# Editing a minibinder against MORN repeat containing 2

The target is MORN repeat containing 2, from Clupeocephala.

Target sequence: MRKGSGTQTSASGVTYTGEWDNDKMNGRGTLTHPSGAIYSGLFRDNMYHGKGTYRFPDGTEYTGTFNNNRFEGEGEFTDSQGLVWTGMFHNKAALGLKLKVNMPLFVLNFIRLTCFKEEGKR

Starting binder: GIEVRLEKVSDTEVKIIRKDLETGEEKVQYVPAPENKEIILMNIYEPEENPFVFLYRDKNTGEYSLEQTDIPPQQ

A model of the two together, with the target as the first chain:
């Protein structure tokens, strides 16, 4: 029965480094997929559960709460342009994502004014 | 094994390509986006229970949404 910390690579190439209990991934760990996707965070009985970050191979990522592998609760999604969106996940979705502002206020206001000026004459 | 790829056909349609790695045979499935939504990003999420993740923009409201979904092979 595996307990404590360790590294295991499956036949399919999935690699786990982290805590174990009862021969299952339990506690803090990192799971690397052959595709290049990486989960780092908490596990419960071989599933993503609790706080964690899932990074897709293209560099986009979700950081937040996981429940039995699913995104759930408050979370942040970083898109392909590096913009961070926040939302509340329920039933496998987050509707009405909000941009997390990391820019100086004057730059953000300029963007809004420019968008208003492009409002149609047609 | 089966290798799964996603290709964006248009802002409202995705192509799922499932390749049998032992035979090289590819099976293609075309799937429309949900009503009134444009596909911004798409990715494959591992584990396999909900393998597809889409970032959509609603055409009417401009709201963005991130959805995890499973799209089974066509019969």
């Amino acid at each position: 029965m595996r307990k404590g910390s360790g590294t295991q690579t499956s036949a399919s190439g999935v690699t786990y480094t982290g805590e174990w209990d009862n021969d299952k991934m339990n506690g803090r760990g990192t799971l690397t997929h052959p595709s290049g996707a990486i989960y780092s965070g908490l596990f419960r009985d071989n599933m993503y559960h609790g706080k964690g970050t899932y990074r897709f191979p293209d560099g986009t990522e979700y950081t937040g709460t996981f429940n039995n592998n699913r995104f759930e609760g408050e979370g942040e999604f970083t898109d392909s342009q590096g913009l961070v969106w926040t939302g509340m996940f329920h039933n496998k979705a987050a509707l009405g994502l909000k941009l997390k502002v990391n820019m100086p206020l004057f730059v953000l206001n300029f963007i809004r004014l420019t968008c208003f000026k492009e409002e149609g004459k047609r | 094994g089966i290798e799964v790829r996603l290709e964006k056909v248009s802002d409202t349609e995705v192509k799922i390509i499932r390749k049998d790695l032992e035979t090289g045979e590819e099976k293609v499935q075309y799937v429309p986006a949900p009503e009134n939504k444009e596909i911004i990003l798409m990715n494959i999420y591992e584990p396999e229970e909900n393998p597809f993740v889409f970032l959509y923009r609603d055409k009417n409201t401009g709201e963005y949404s991130l959805e995890q979904t499973d799209i089974p092979p066509q019969q």

All structures and effects on binding described here are computed predictions, not measurements.

## The binder's loop and pairing strand

Problem: Does editing the binder's Asn50 to Trp and Glu63 to Leu retain, raise or lower predicted binding?

Solution: It lowers it sharply, so the starting design remains the incumbent, the best design so far. Asn50, in a loop, has no stable target contact, while Glu63 touches target Gly96 from a strand that pairs with the target's backbone. The variant cannot be placed reliably on the target, and neither edit can be blamed alone.

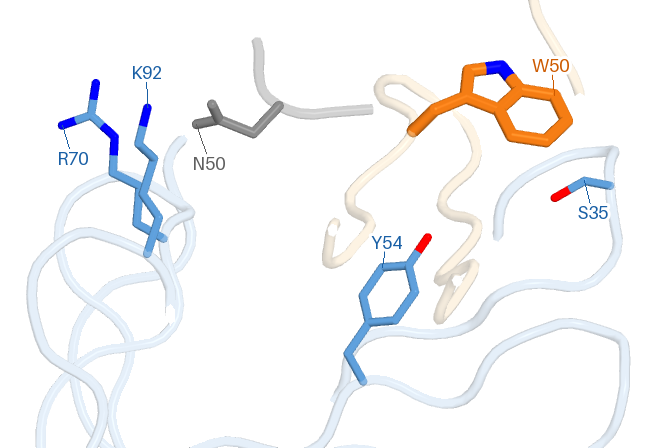
Asn50 to Trp, overlaid on the incumbent's pose, with the old side chain gray, the new one orange, and target Ser35, Tyr54, Arg70 and Lys92 blue. These views use one predicted model apiece and draw its polar contacts as dashes; the discussion ignores those that don't recur across predictions.

Problem: Is Tyr45 to Trp, in the binder's loop, likely to strengthen binding?

Solution: No, it is predicted to weaken it greatly. Tyr45 nestles among target Tyr48, Tyr54, Phe56, Asn69 and Phe71, and hydrogen-bonds to the backbone of Asn69. Trp yields no dependable arrangement, perhaps because its double ring is too bulky for this aromatic pocket.

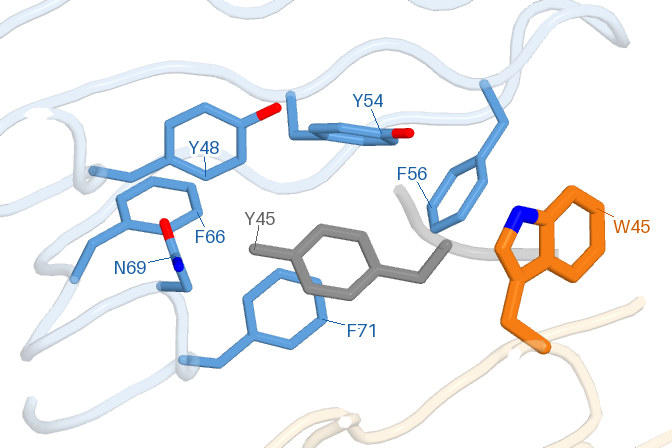
Tyr45 to Trp, overlaid on the incumbent's pose, with target Tyr48, Tyr54, Phe56 and Phe71.

Problem: Does Gln68 to Tyr, on the pairing strand, represent an improvement in binding?

Solution: No, predicted binding is about the same. Tyr gives up glutamine's packing and hydrogen bond with target Phe71, but rests against target Arg70 and Lys92 and keeps the backbone pairing. New salt bridges from binder Glu48 and Asp70 to target Arg70 may compensate.

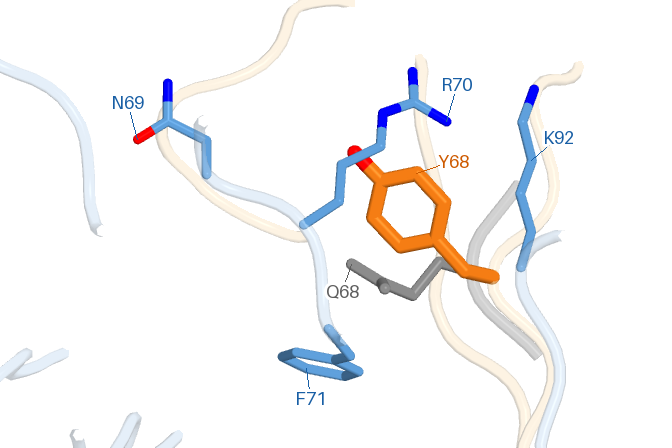
Gln68 to Tyr, with target Asn69, Arg70, Phe71 and Lys92.

Problem: Hypothetically, would Leu66 to Tyr make this binder worse or better?

Solution: Worse, according to the prediction. Leu66 reaches from the pairing strand to target Phe71, Phe77 and Phe89, while its backbone bonds to target Ala94. The variant's placement is uncertain, but a larger, polar-tipped side chain may fit this greasy patch poorly.

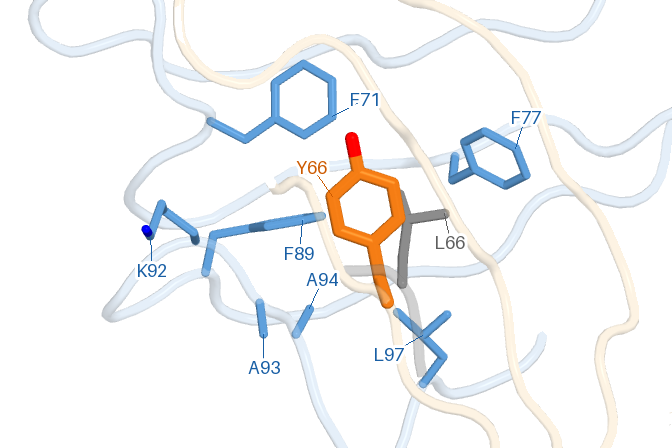
Leu66 to Tyr, overlaid on the incumbent's pose, with target Phe71, Phe77 and Phe89.

Problem: Does the Pro51 to Met variant retain, exceed or fall short of the incumbent's binding?

Solution: It is predicted to exceed it, and Met51 is carried forward. Pro51, on the strand after the loop, has no lasting target contact, whereas the longer, flexible Met reaches target Arg70. That added packing may explain the gain, though binder Glu46 also shifts its side chain from target His33 and Ser35 to Tyr48.

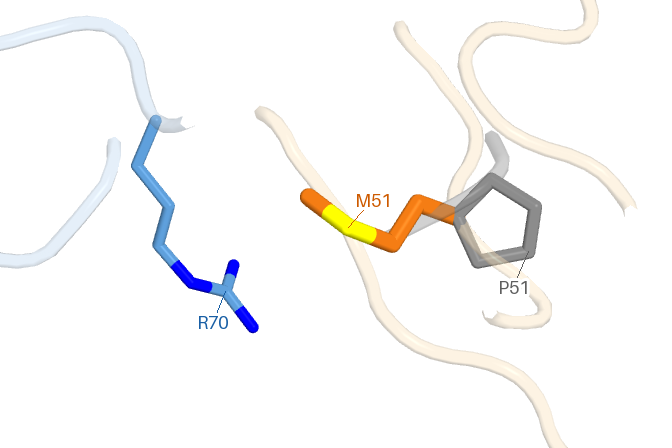
Pro51 to Met, with target Arg70.

Problem: Is the binder edit Gln68 to His likely to strengthen binding?

Solution: No, it is expected to weaken it. His preserves glutamine's hydrogen bonds to the target backbone at Phe71 and Lys92, still lies against Arg70 and Phe71, and adds packing with Lys92. These contacts do not explain the loss.

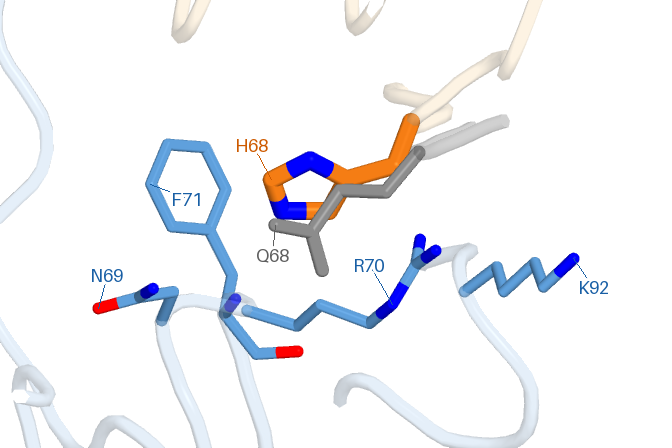
Gln68 to His, with target Asn69, Arg70, Phe71 and Lys92.

Problem: Does the Leu66 to Arg variant improve binding to the target?

Solution: No, it is a large predicted regression. No trustworthy complex emerges. Where Leu meets target Phe71, Phe77 and Phe89, Arg would presumably have to bury a charge among nonpolar rings, at a high cost in lost hydration.

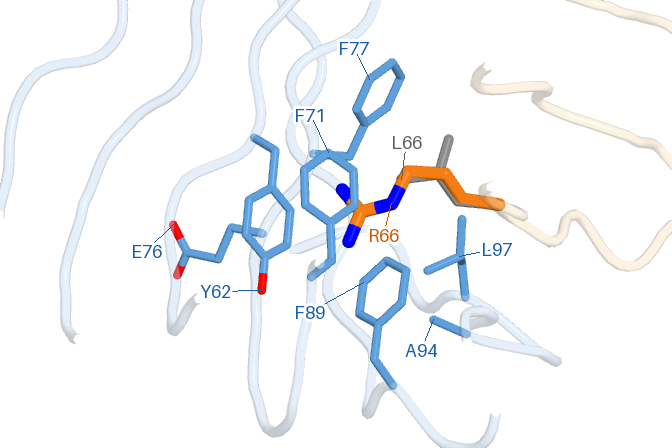
Leu66 to Arg, overlaid on the incumbent's pose, with target Phe71, Phe77 and Phe89.

## The aromatic pocket around binder position 45

Problem: Would Tyr45 to Ile make the binder worse or better?

Solution: Much worse in the prediction, with no clear docking position. Ile is hydrophobic, but its short, branched shape probably cannot replace a flat ring against target Tyr48, Tyr54, Phe56 and Phe71.

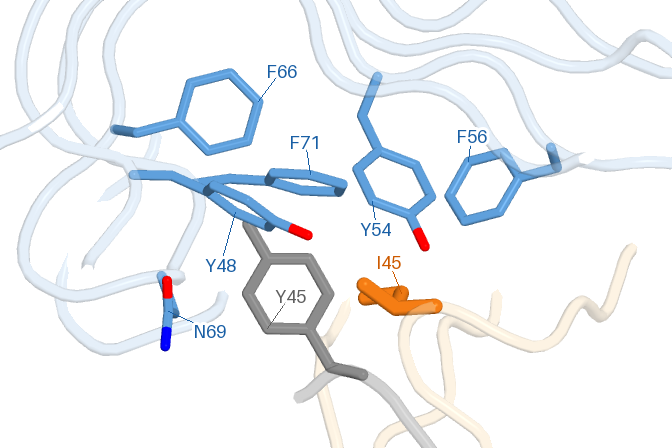
Tyr45 to Ile, with target Tyr48, Tyr54, Phe56 and Phe71.

Problem: Does the variant combining Glu22 to Lys and Tyr45 to Phe match, exceed or fall short of the incumbent?

Solution: It far exceeds it in predicted binding, and both edits are kept. Lacking the hydroxyl, Phe45 loses the hydrogen bond to the backbone of target Asn69, but keeps its aromatic neighbours and adds packing with target Phe66 and Asn69. Binder Glu46 returns to target His33 and Ser35. Loop position 22 makes no consistent target contact before or after. The pocket may prefer a wholly nonpolar ring, although neither edit is tested alone.

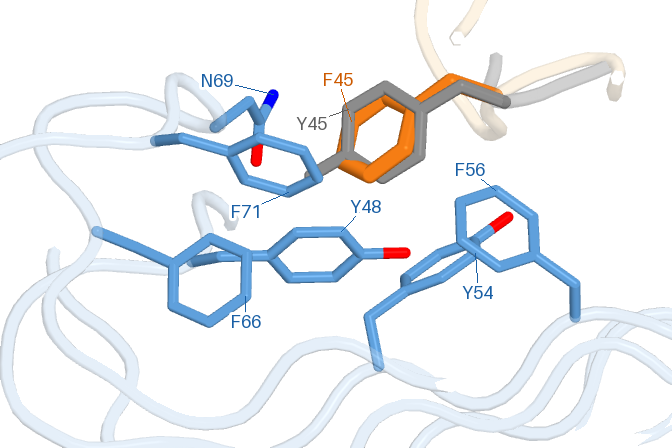
Tyr45 to Phe, with target Tyr48, Tyr54, Phe56, Phe66, Asn69 and Phe71.

Problem: Is Phe45 to Ile likely to strengthen the new incumbent's binding?

Solution: No, computed binding is far weaker. As before, Ile leaves the binder's placement unresolved, suggesting that the target's aromatic pocket needs a matching shape as well as hydrophobicity.

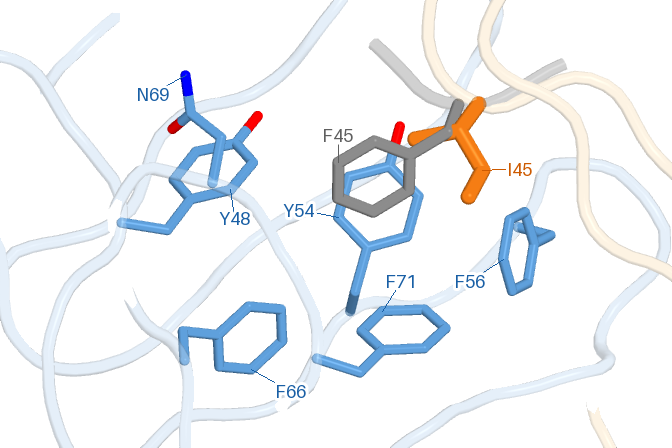
Phe45 to Ile, with target Tyr48, Tyr54, Phe56 and Phe66.

Problem: Does the Phe45 to Pro variant represent an improvement?

Solution: No, predicted binding drops steeply, and no convincing complex forms. Proline's small ring probably cannot reach the target aromatics that Phe touches, and its constrained backbone may also reshape the loop.

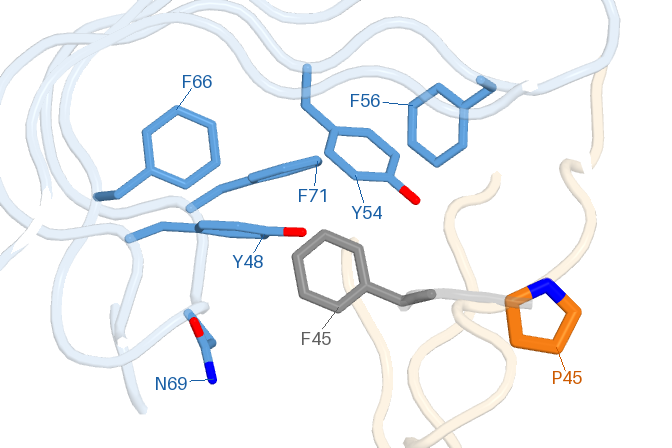
Phe45 to Pro, with target Tyr48, Tyr54, Phe56 and Phe71.

Problem: Hypothetically, would Asn43 to Asp together with Phe45 to Asp make the binder worse or better?

Solution: Far worse, as modelled. Asn43, on the strand before the loop, touches target Phe56 and hydrogen-bonds to target Asp58. The variant's contacts are uncertain. Asp43 could repel Asp58, and Asp45 could put a charge in the aromatic pocket, but their effects cannot be separated.

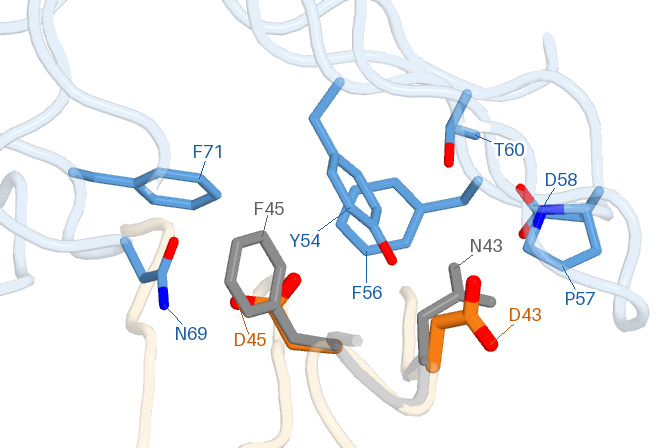
Asn43 to Asp and Phe45 to Asp, overlaid on the incumbent's pose, with target Tyr54, Phe56, Asp58 and Phe71.

Problem: Does the Phe45 to Glu variant retain, exceed or fall short of the incumbent's binding?

Solution: It is predicted to fall far short, with no reliable fit to the target. Glu reaches farther than Asp, but its carboxylate is presumably a poor substitute for a ring surrounded by other rings.

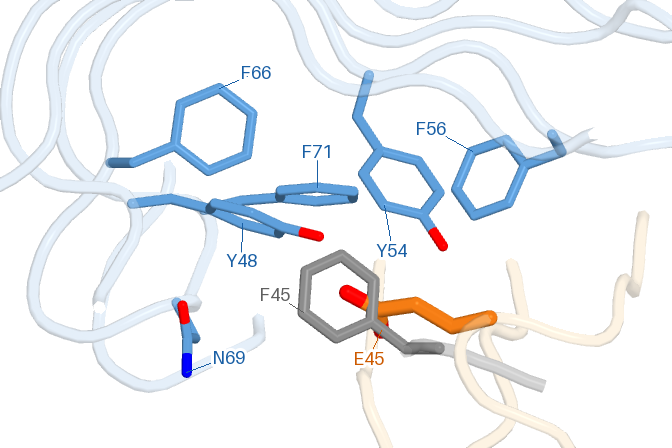
Phe45 to Glu, with target Tyr54, Phe56, Phe66 and Phe71.

## The polar edge around binder position 68

Problem: Are the binder edits Lys22 to Glu and Gln68 to Glu likely to strengthen binding?

Solution: No, they greatly weaken predicted binding. Glu68 keeps hydrogen bonds to the target backbone at Phe71 and Lys92 and gains a salt bridge with target Arg70, but loses glutamine's bond to the Asn69 backbone and its packing with Lys92. Position 22 still has no regular target partner. Either edit could be responsible, and a new salt bridge evidently guarantees no gain.

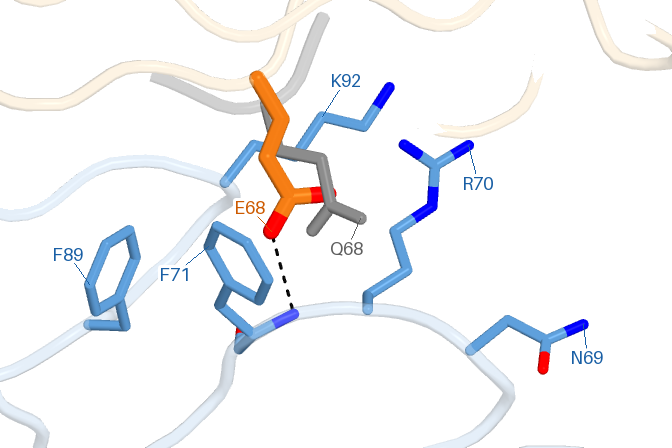
Gln68 to Glu, with target Asn69, Arg70, Phe71 and Lys92.

Problem: Does the Gln68 to Ser variant improve on the incumbent?

Solution: No, it is a major regression in computed binding and leaves the docking uncertain. Ser is polar too, but is probably too short to reach the backbone of target Asn69 and Phe71 or lie along Arg70 and Lys92 as Gln does.

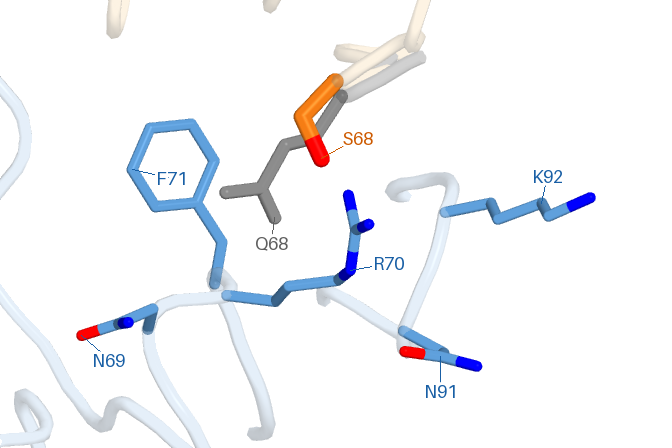
Gln68 to Ser, with target Asn69, Arg70, Phe71 and Lys92.

## The binder's sheet face and adjoining loop

Problem: Would Leu55 to Phe make this binder worse or better?

Solution: Better, by prediction, and Phe55 joins the incumbent. Leu55, on the same strand as Met51, only grazes target Phe77 and Leu97. Phe settles against both and reaches target Trp85, while binder Leu41 gains contact with target Ser80. The larger ring appears to fill spare hydrophobic space.

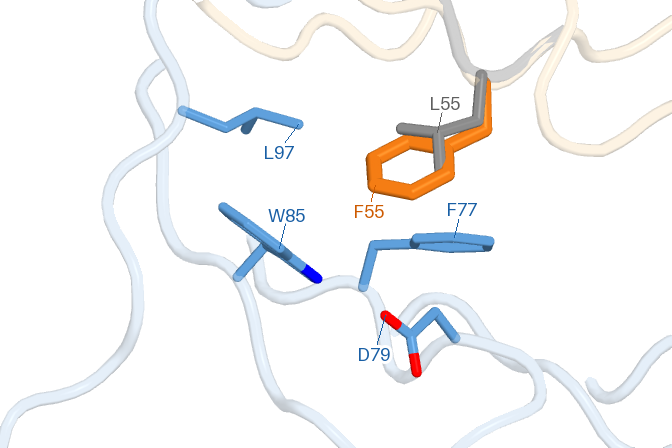
Leu55 to Phe, with target Phe77, Asp79, Trp85 and Leu97.

Problem: Does the Asn43 to Arg variant match, exceed or fall short of the incumbent?

Solution: It falls short in predicted binding. Arg stays against target Phe56 but trades hydrogen bonds with target Asp58 and Thr60 for a salt bridge with Asp58. Among other shifts, binder Phe45 loses contact with target Phe66, so the long side chain may disturb the neighbouring fit.

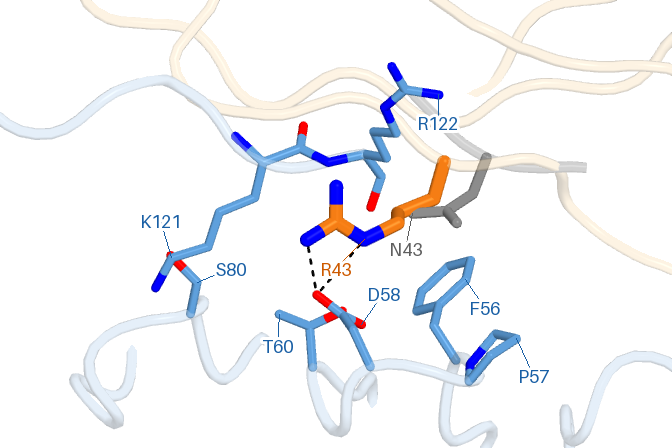
Asn43 to Arg, with target Phe56, Asp58 and Thr60.

Problem: Is the variant with Phe45 to Asn and Glu67 to Met likely to bind more strongly?

Solution: No, it is expected to bind far more weakly. The small, polar Asn45 merely brushes target Tyr54 and Phe56, while Met67 touches target Ala93 just as Glu did. Lost pocket packing is a plausible cause, though Met67 may contribute.

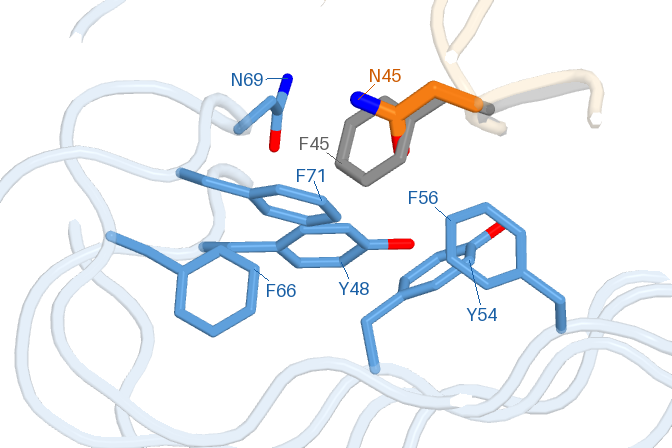
Phe45 to Asn, with target Tyr48, Tyr54, Phe56 and Phe71.

Problem: Does the variant pairing Asn43 to Tyr with Leu66 to Met represent an improvement?

Solution: No, it is a large predicted regression. Tyr43 keeps the hydrogen bonds to target Asp58 and Thr60, and Met66 keeps leucine's partners. However, binder Leu41 loses target Asp79 and Ser80, and binder Phe45 loses target Phe56. Either replacement might be loosening the surrounding interface.

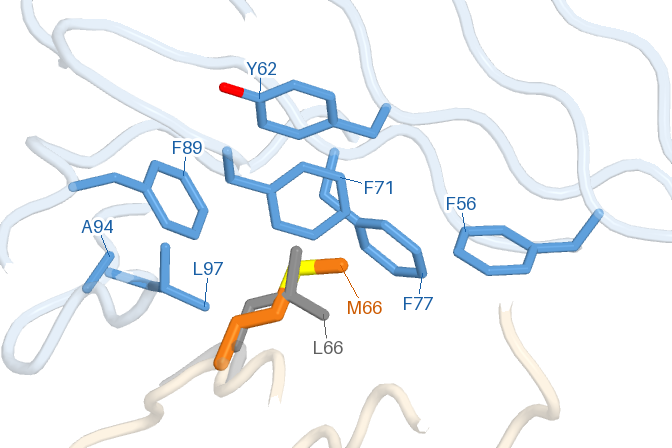
Leu66 to Met, with target Phe71, Phe77, Phe89 and Ala94.

## What this target wants from a binder

The best design carries Glu22 to Lys, Tyr45 to Phe, Pro51 to Met and Leu55 to Phe. Its predicted binding is far better than the starting design's, and its interface is modelled with confidence.

Final binder: GIEVRLEKVSDTEVKIIRKDLKTGEEKVQYVPAPENKEIILMNIFEPEENMFVFFYRDKNTGEYSLEQTDIPPQQ

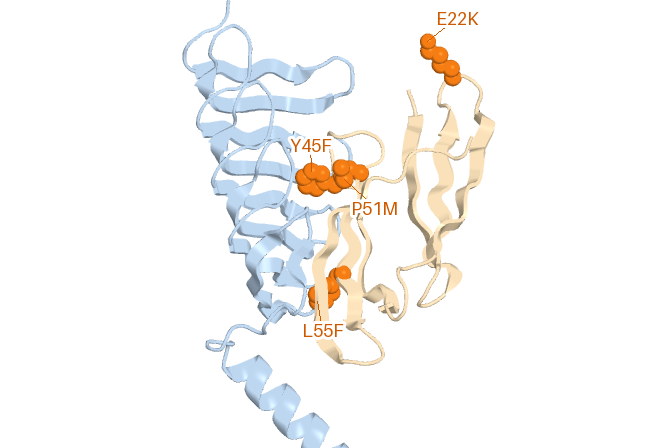
The final complex, with the target pale blue, the binder pale orange and the side chains that differ from the start as orange spheres.

The predictions favor a closely fitted hydrophobic core. Binder Phe45 occupies the pocket lined by target Tyr48, Tyr54, Phe56, Phe66 and Phe71. Binder Phe55 covers target Phe77, Trp85 and Leu97, and binder Leu66 meets target Phe71, Phe77 and Phe89.

Around that core, they favor neutral amides: binder Asn43 for target Asp58 and Thr60, and binder Gln68 for the target backbone, although Tyr68 is tolerated in the starting design. Binder Tyr64, Leu66 and Gln68 also supply backbone pairing. Met is preferred to Pro at binder position 51, though its contact with target Arg70 does not persist in the final complex, and the contribution of binder Lys22 remains unknown.

The predictions argue against Trp, nonaromatic or charged residues at binder position 45, Tyr or Arg at 66, His or Ser at 68, and Arg at 43. Overall, they favor filling nonpolar space with the matching shape while preserving the hydrogen bonds around it.